# Fitting a minibinder to a YceI-like protein

A binder at this site had to cover exposed leucine and aromatic side chains while accommodating the lysines, arginines and polar backbone around them. Burying the first kind of surface is generally favorable, whereas stripping water from the second has a price. The target was a lipid/polyisoprenoid-binding YceI-like domain-containing protein from Flavobacteriaceae, and the binder was a three-helix design of 64 residues.

Target sequence: MKNHFILFFVLLPTFWISAQNVTITTAKITFEFPSKNVKGTIGGFESTSKIDWENPSNSVFQGSVESATLDTNNGLRNWSLRSSRYFSTKTYPRISFTSKEVRKKGNTWVVLGDLTLKGIKKPFRIDFEQTNGKLKGRGELYSSDFNIKIKKQREDNLVLVYFELEIAK

Starting binder: SSGDAAADAELERLLRFYFQFLLNPGDPENEDDIEFIGELAKASGNPKLYKMYLRFAREARARQ

Predicted complex (target, then binder):
Amino acid sequence: MKNHFILFFVLLPTFWISAQNVTITTAKITFEFPSKNVKGTIGGFESTSKIDWENPSNSVFQGSVESATLDTNNGLRNWSLRSSRYFSTKTYPRISFTSKEVRKKGNTWVVLGDLTLKGIKKPFRIDFEQTNGKLKGRGELYSSDFNIKIKKQREDNLVLVYFELEIAK
Amino acid sequence: SSGDAAADAELERLLRFYFQFLLNPGDPENEDDIEFIGELAKASGNPKLYKMYLRFAREARARQ
Repeated sequence: MKNHFILFFVLLPTFWISAQNVTITTAKITFEFPSKNVKGTIGGFESTSKIDWENPSNSVFQGSVESATLDTNNGLRNWSLRSSRYFSTKTYPRISFTSKEVRKKGNTWVVLGDLTLKGIKKPFRIDFEQTNGKLKGRGELYSSDFNIKIKKQREDNLVLVYFELEIAK
Repeated sequence: SSGDAAADAELERLLRFYFQFLLNPGDPENEDDIEFIGELAKASGNPKLYKMYLRFAREARARQ
């Protein structure tokens, strides 16, 4: 049993370099609130994700958006949603996600992690389709699980989230 | 003013959609949401918005 394990120890620092600094350069994030047929966008995207195309399970998805940039195409509704009654964007300026597990089957990626929204951390799943250096993702949440109760019944607080991520080489 | 007529119509449209977004027909909790919209309309400092709110709130309450 000679010296094979020394090579593995030396490779650990280069593992992060071998991720090739492949990063998410831009994101378009949209959402739907189907119970009231409301659609919107959210911006202020920041990412420290490290995407490994060759070894997807080694990837780390880590990013956030600015809660105050939520836009439902109605300025009065946006102002209301930013208030302490809903998103409380002054107290919780960022909505963040950190992956815990990344799997890939064909062109489909399953990313499991934690979403922090209004200071509450919950499991969150994103399913991506990979095409031409892009990841197009979908996730679901219930706003009432984060103390954002727009409707009485939990099922009516469903939010569909869509991601279009551009990746640098 | 005539220049404000288009802005007033847009503001009224935004408020109508916002009432529709928050309120559900026959929901007893609608009153809490109606009152909340009123607090927002007062906080805006826009007297036209508050007048529109009063009209929409009256209509919403009559439909319950």

All structures and binding outcomes here were computed, with no affinity measurements behind them. Each variant was built on, and compared with, the best design so far, called the template. Mutations always refer to the binder.

1. A43E put a carboxylate on helix 2, where alanine had rested against target W79. It was flagged as a possible affinity loss. No reliable bound structure emerged, but a larger, charged side chain was probably a poor partner for the indole ring.

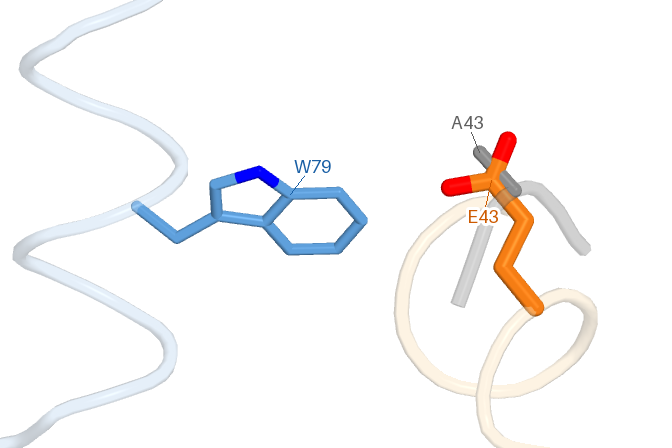
A43E overlaid on the template's pose beside target W79, with the old side chain gray, the new one orange and target residues blue. These views use one predicted model apiece and draw its polar contacts as dashes; some don't hold up in repeat predictions, and the text doesn't count them.

2. D33N neutralized a helix 2 aspartate that formed a salt bridge with target R85. Predicted affinity went down, and the binder could not be placed with confidence. The amide may have given up the charge pair without supplying anything in return on this template.

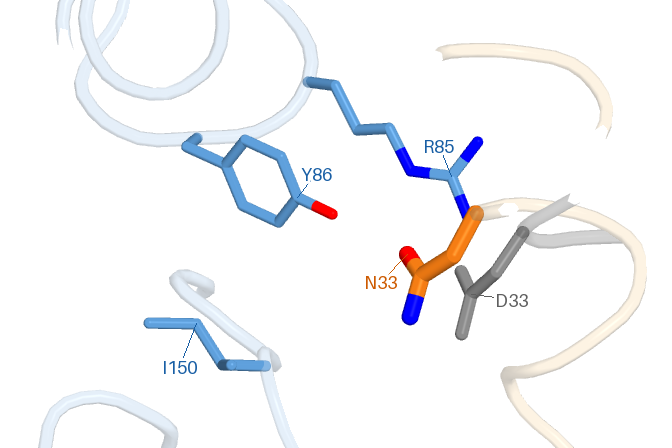
D33N overlaid on the template's pose, with target R85, Y86 and I150.

3. F36D replaced the helix 2 phenyl ring that lay against target R85 and Y86. The computed verdict was destabilizing for binding. The geometry was uncertain, although aspartate presumably could not cover the surface that the ring had, even with an arginine nearby.

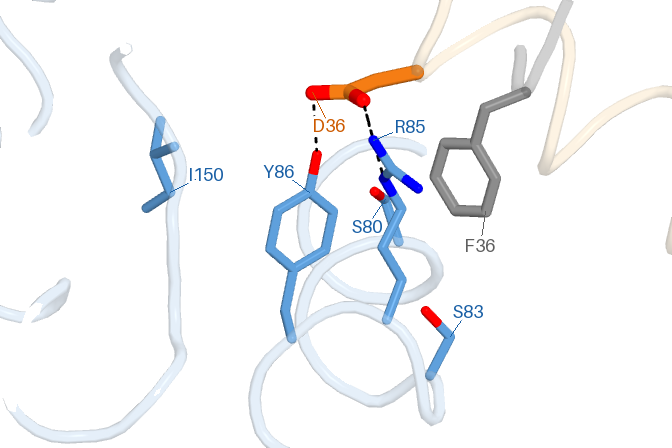
F36D with target S80, S83, R85, Y86 and I150.

4. F36H+L49I exchanged that same ring for imidazole and altered the helix 3 leucine touching target L76. The predicted binding outlook was negative, with no dependable model of the complex. Either added polarity at 36 or β-branching at 49 could have been responsible.

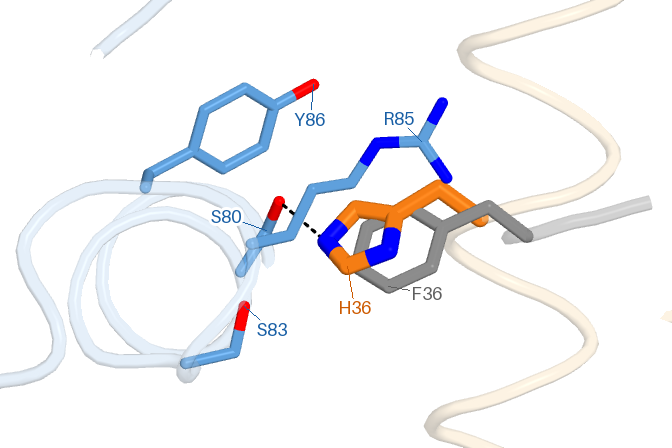
F36H with target S80, S83, R85 and Y86.

5. N24E+E29A changed two peripheral residues: N24, in a loop, grazed target K36 and K151, while E29 on helix 2 grazed target K152. The pair drew a flag for possible affinity loss. The binding mode was unresolved, and such slight original contacts did not explain the result.

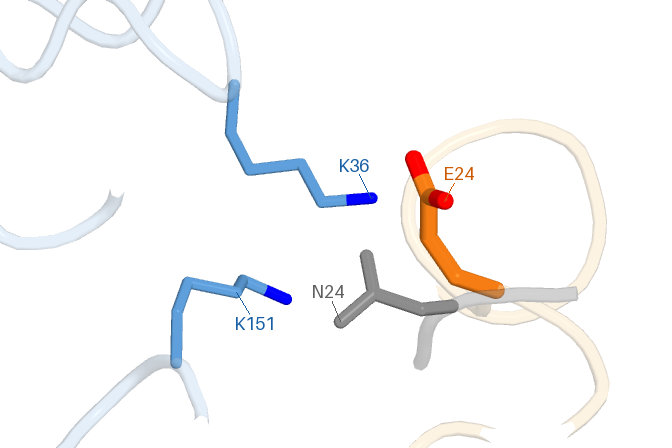
N24E overlaid on the template's pose, with target K36 and K151.

6. L22Y enlarged a residue at the end of helix 1 that only brushed target Y86, I150 and K151. Predicted affinity fell. With no trustworthy pose to inspect, crowding by the phenol ring remained only a guess.

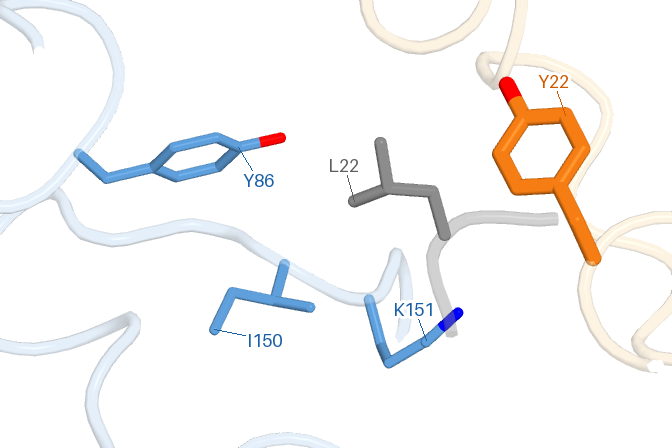
L22Y overlaid on the template's pose, with target Y86, I150 and K151.

7. L14Q+L40M changed two leucines. L14 on helix 1 lay against target N74 and made a backbone hydrogen bond to it, while L40 on helix 2 covered target W79 and S80. Together the mutations were predicted to destabilize binding. No well-defined complex was obtained, and the cost could not be assigned to either mutation alone.

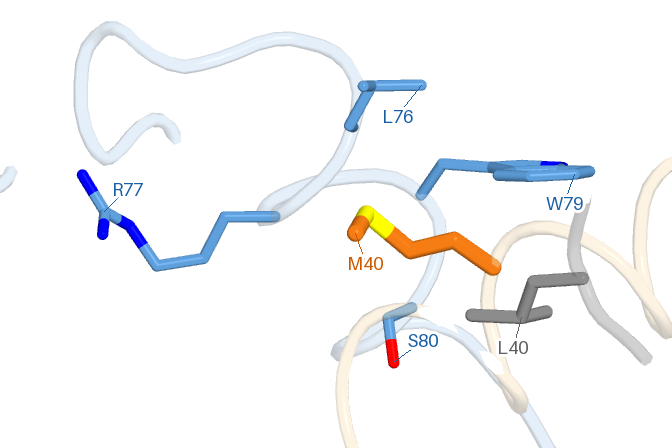
L40M with target L76, R77, W79 and S80.

8. Y18L removed a helix 1 tyrosine that contacted target R77 and S80 and hydrogen-bonded to the serine. The predicted outlook was strongly positive, and this variant became the template. L18 sat against target L76 and R77, while binder L22 gained contact with target Y86 and binder F36 with target S80. The smaller side chain probably let both helices settle onto the target, which would have outweighed the lost hydrogen bond.

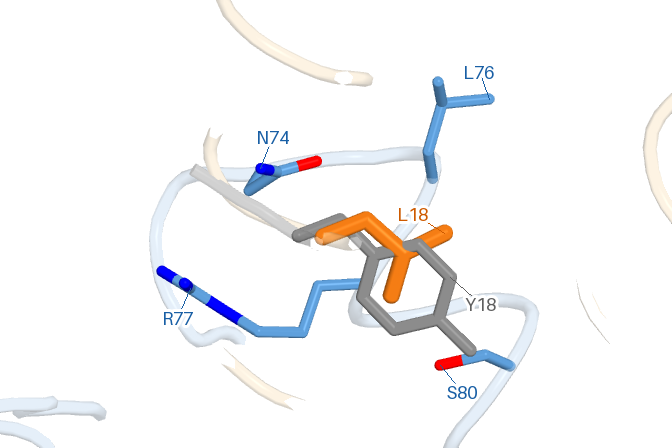
Y18L with target N74, L76, R77 and S80.

9. L14Y introduced an aromatic ring where leucine now touched both target N74 and L76. The prediction flagged a large affinity loss. No convincing pose remained, perhaps because the rigid ring was too bulky for the space beside the start of the target helix.

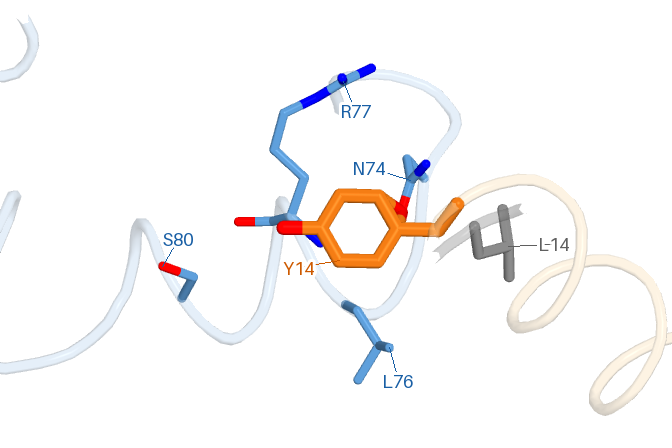
L14Y with target N74, L76, R77 and S80.

10. L14Q, this time alone, replaced the same leucine against target N74 and L76. Predicted affinity rose, and the mutation was carried forward. Glutamine kept the leucine's contacts and added hydrogen bonds to the backbone of target G75 and L76. Elsewhere, binder L22 gained a backbone hydrogen bond to target K151, as binder N24 lost its packing there. The first turn of a helix has unpaired backbone NH groups, so the amide plausibly acted as a cap. This cast suspicion on L40M in variant 7, although that template had also been different.

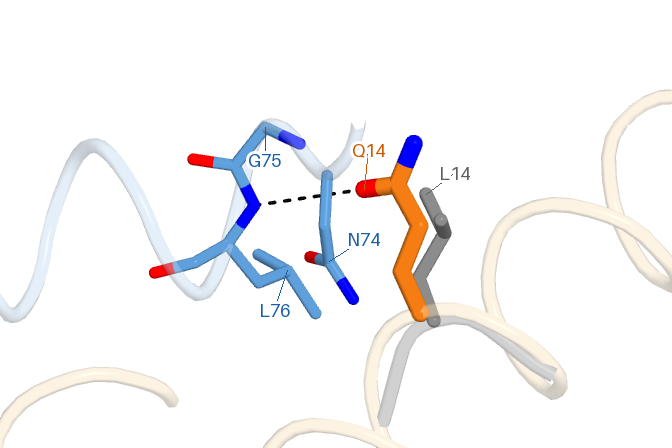
L14Q with target N74, G75 and L76.

11. R13K kept the positive charge at a helix 1 position that scarcely reached target N73. The computed verdict was neutral, and the template was retained. Lysine made no persistent target contact, as might be expected of a peripheral position. Binder N24 regained contact with target K151, while binder Q14 lost its bond to target G75.

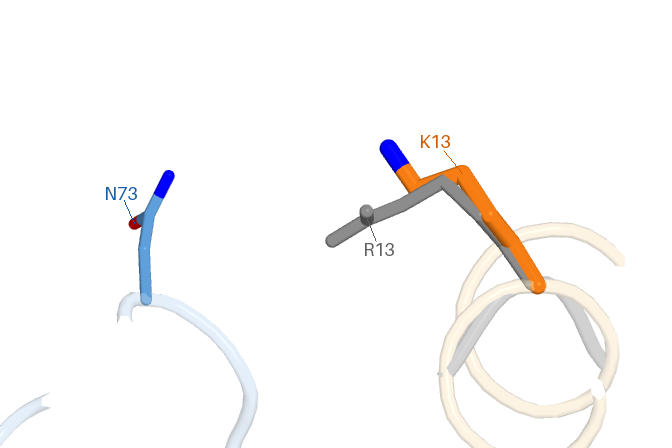
R13K with target N73.

12. L15I moved the branch point of a helix 1 side chain resting on target L76. The binding outlook was modelled as neutral, so leucine stayed. Isoleucine only skimmed L76, binder L11 lost its contact with that residue, and the bond from binder Q14 to target G75 disappeared. The other side chains around target L76 apparently covered it well enough.

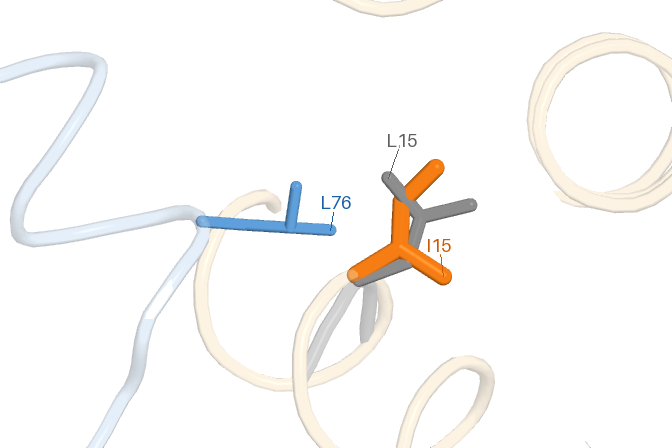
L15I with target L76.

13. F36H, now alone, changed the ring lying across target S80, R85 and Y86. It was flagged as probably making no difference to predicted affinity, and was not kept. Histidine preserved the packing against R85 and Y86 and hydrogen-bonded to S80. Binder L18 also reached target S80, while binder Q14 lost its bond to target G75. A flat ring seemed sufficient here, which pointed toward L49I, or the earlier template, as the difficulty in variant 4.

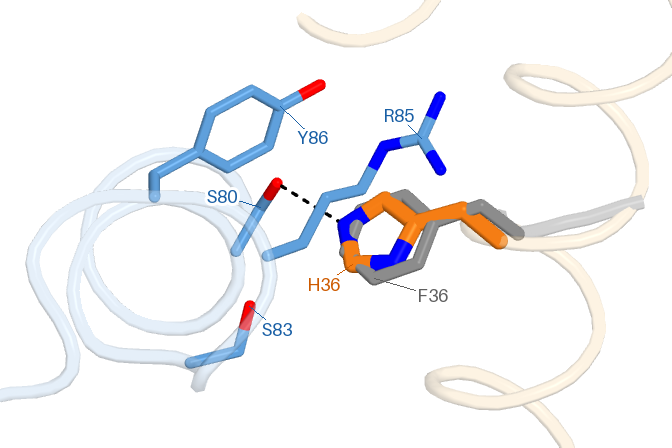
F36H with target S80, S83, R85 and Y86.

14. Q20E+D33R added a negative charge on helix 1, where Q20 made a backbone hydrogen bond to target K36, and reversed the charge paired with target R85. Predicted affinity went up, and both mutations entered the template. E20 kept the backbone bond. R33, despite its proximity to the positive R85, lay against target I150 and hydrogen-bonded to the backbone of target K149 and I150. Binder F21 and N24 gained hydrogen bonds to target K36, and N24 gained another to the I150 backbone. In exchange, F21 left target F33, and both F21 and binder L22 lost backbone bonds to target K151. The new grip on the loop may have repaid the lost salt bridge, but E20 could also have helped by complementing a basic surface.

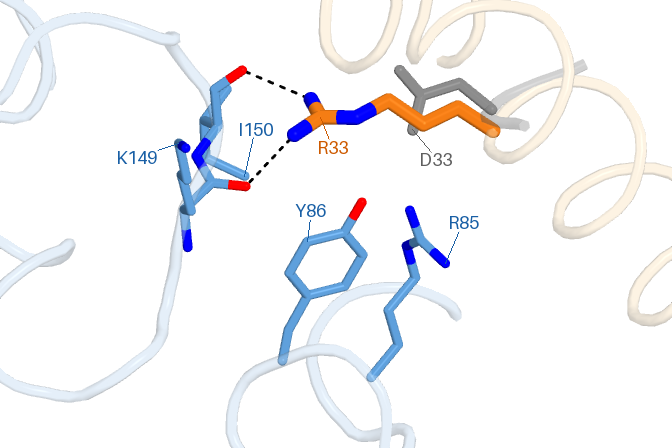
D33R with target R85, Y86, K149 and I150.

15. R33K shortened the side chain that reached target K149 and I150. It was computed to be neutral for binding, and arginine stayed. Lysine retained only the hydrogen bond to the I150 backbone, suggesting that arginine's additional contacts were dispensable.

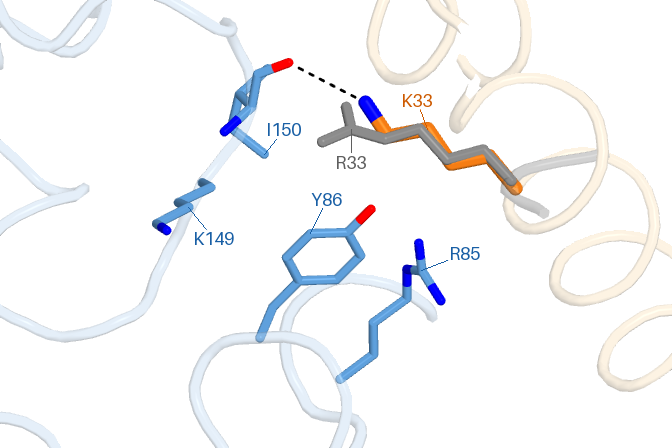
R33K with target R85, Y86, K149 and I150.

16. A57V enlarged a helix 3 alanine that had no lasting contact with the target. The predicted outlook was strongly negative, and no reliable complex emerged. Interface contacts offered no explanation. Valine, being bulkier and less suited to helices, may have disturbed the binder's own fold.

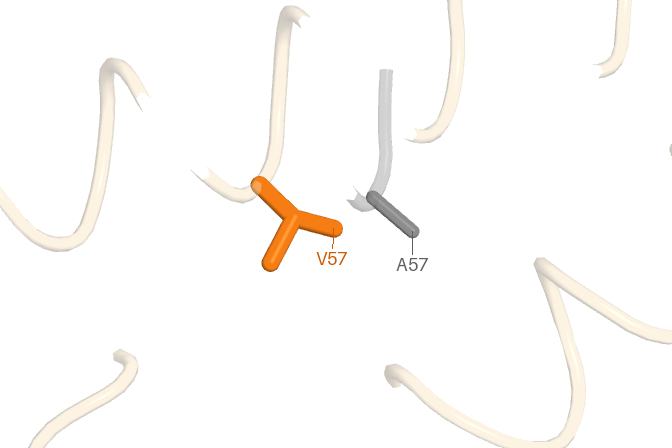
A57V, with no target residue close enough to be drawn.

17. L11Y+R33D replaced a helix 1 leucine touching target L76 and restored aspartate where arginine held target K149 and I150. The combination was flagged as a possible affinity loss. Y11 hardly reached L76, and D33 again paired with target R85. Binder F21 returned to target F33 and K151, and binder R13 bonded to the backbone of target N73, but the hydrogen bonds that F21 and N24 had gained in variant 14 were lost. Poorer coverage of L76, release of the loop, or both could have accounted for the result.

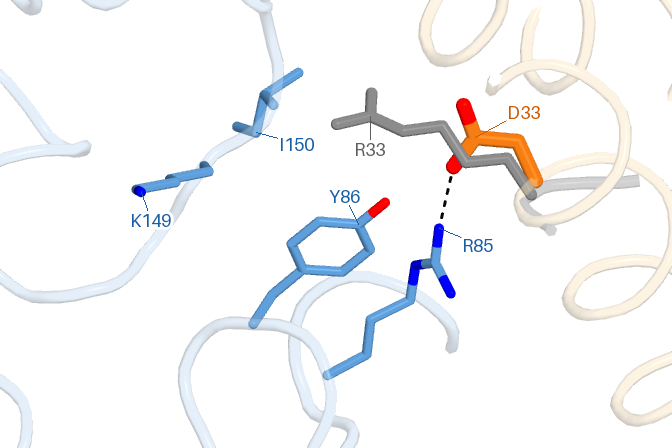
R33D with target R85, Y86, K149 and I150.

18. L49Y put a phenol in place of the helix 3 leucine against target L76. Predicted affinity dropped. Tyrosine still touched L76, and binder R13 gained a hydrogen bond to the backbone of target N73, so the contacts did not explain the drop. The ring may simply have fitted less comfortably.

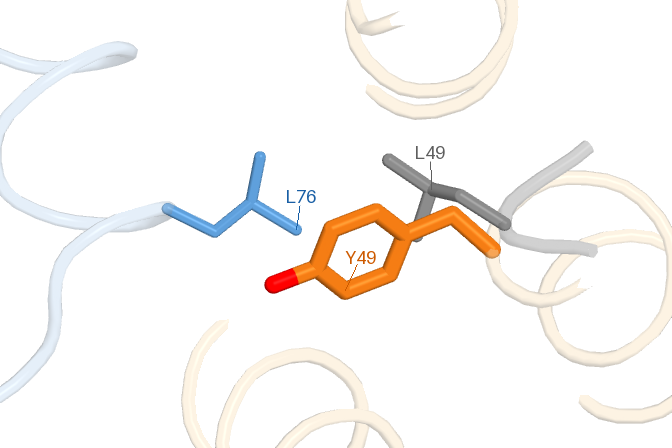
L49Y with target L76.

19. R33H placed imidazole where arginine bonded to the backbone of target K149 and I150. The computed verdict was neutral, leaving the template unchanged. Histidine hydrogen-bonded to target R85 instead, binder D32 lost its salt bridge with that arginine, and binder N24 gained a hydrogen bond to target K151. One polar network seemed able to substitute for another.

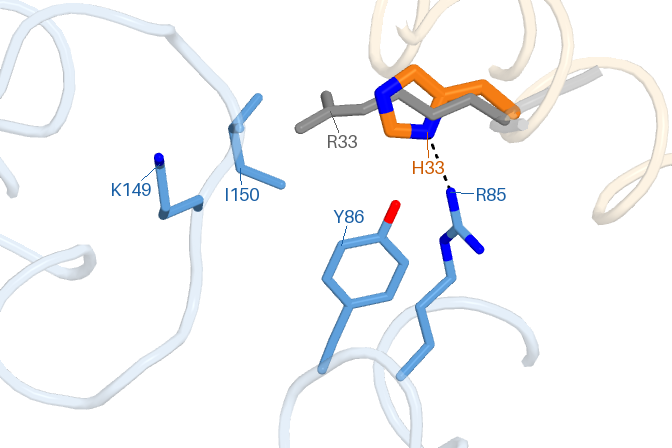
R33H with target R85, Y86, K149 and I150.

The best design carried L14Q+Y18L+Q20E+D33R. It was predicted to bind far better than the starting binder, and its interface was modelled with confidence.

Final binder: SSGDAAADAELERQLRFLFEFLLNPGDPENEDRIEFIGELAKASGNPKLYKMYLRFAREARARQ

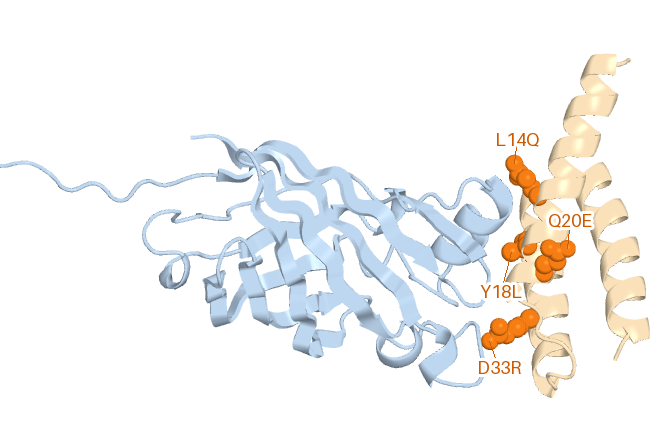
The final complex, with the target pale blue, the binder pale orange and the side chains that differ from the start shown as orange spheres.

Overall, the predictions favored compact, mostly nonpolar side chains around the target helix. Binder leucines 11, 15, 18 and 49 surrounded target L76, while binder L40, A43 and S44 covered target W79. Leucine in place of tyrosine at 18 gave the largest predicted gain. Position 14 did best with glutamine, which could both pack and hydrogen-bond at the start of that helix, and position 36 suited a ring, phenylalanine or histidine, against target R85 and Y86.

On the basic side of the site, binder F21, which was never varied, lay among target K36, V38, R77, L81 and I150, and binder N24 supplied hydrogen bonds. Here the predictions favored E20 together with arginine, lysine or histidine at 33, even though an acid was the obvious partner for target R85. They disfavored tyrosine at 14, 18, 22 or 49, carboxylates at 36 or 43, and valine at 57, away from the interface.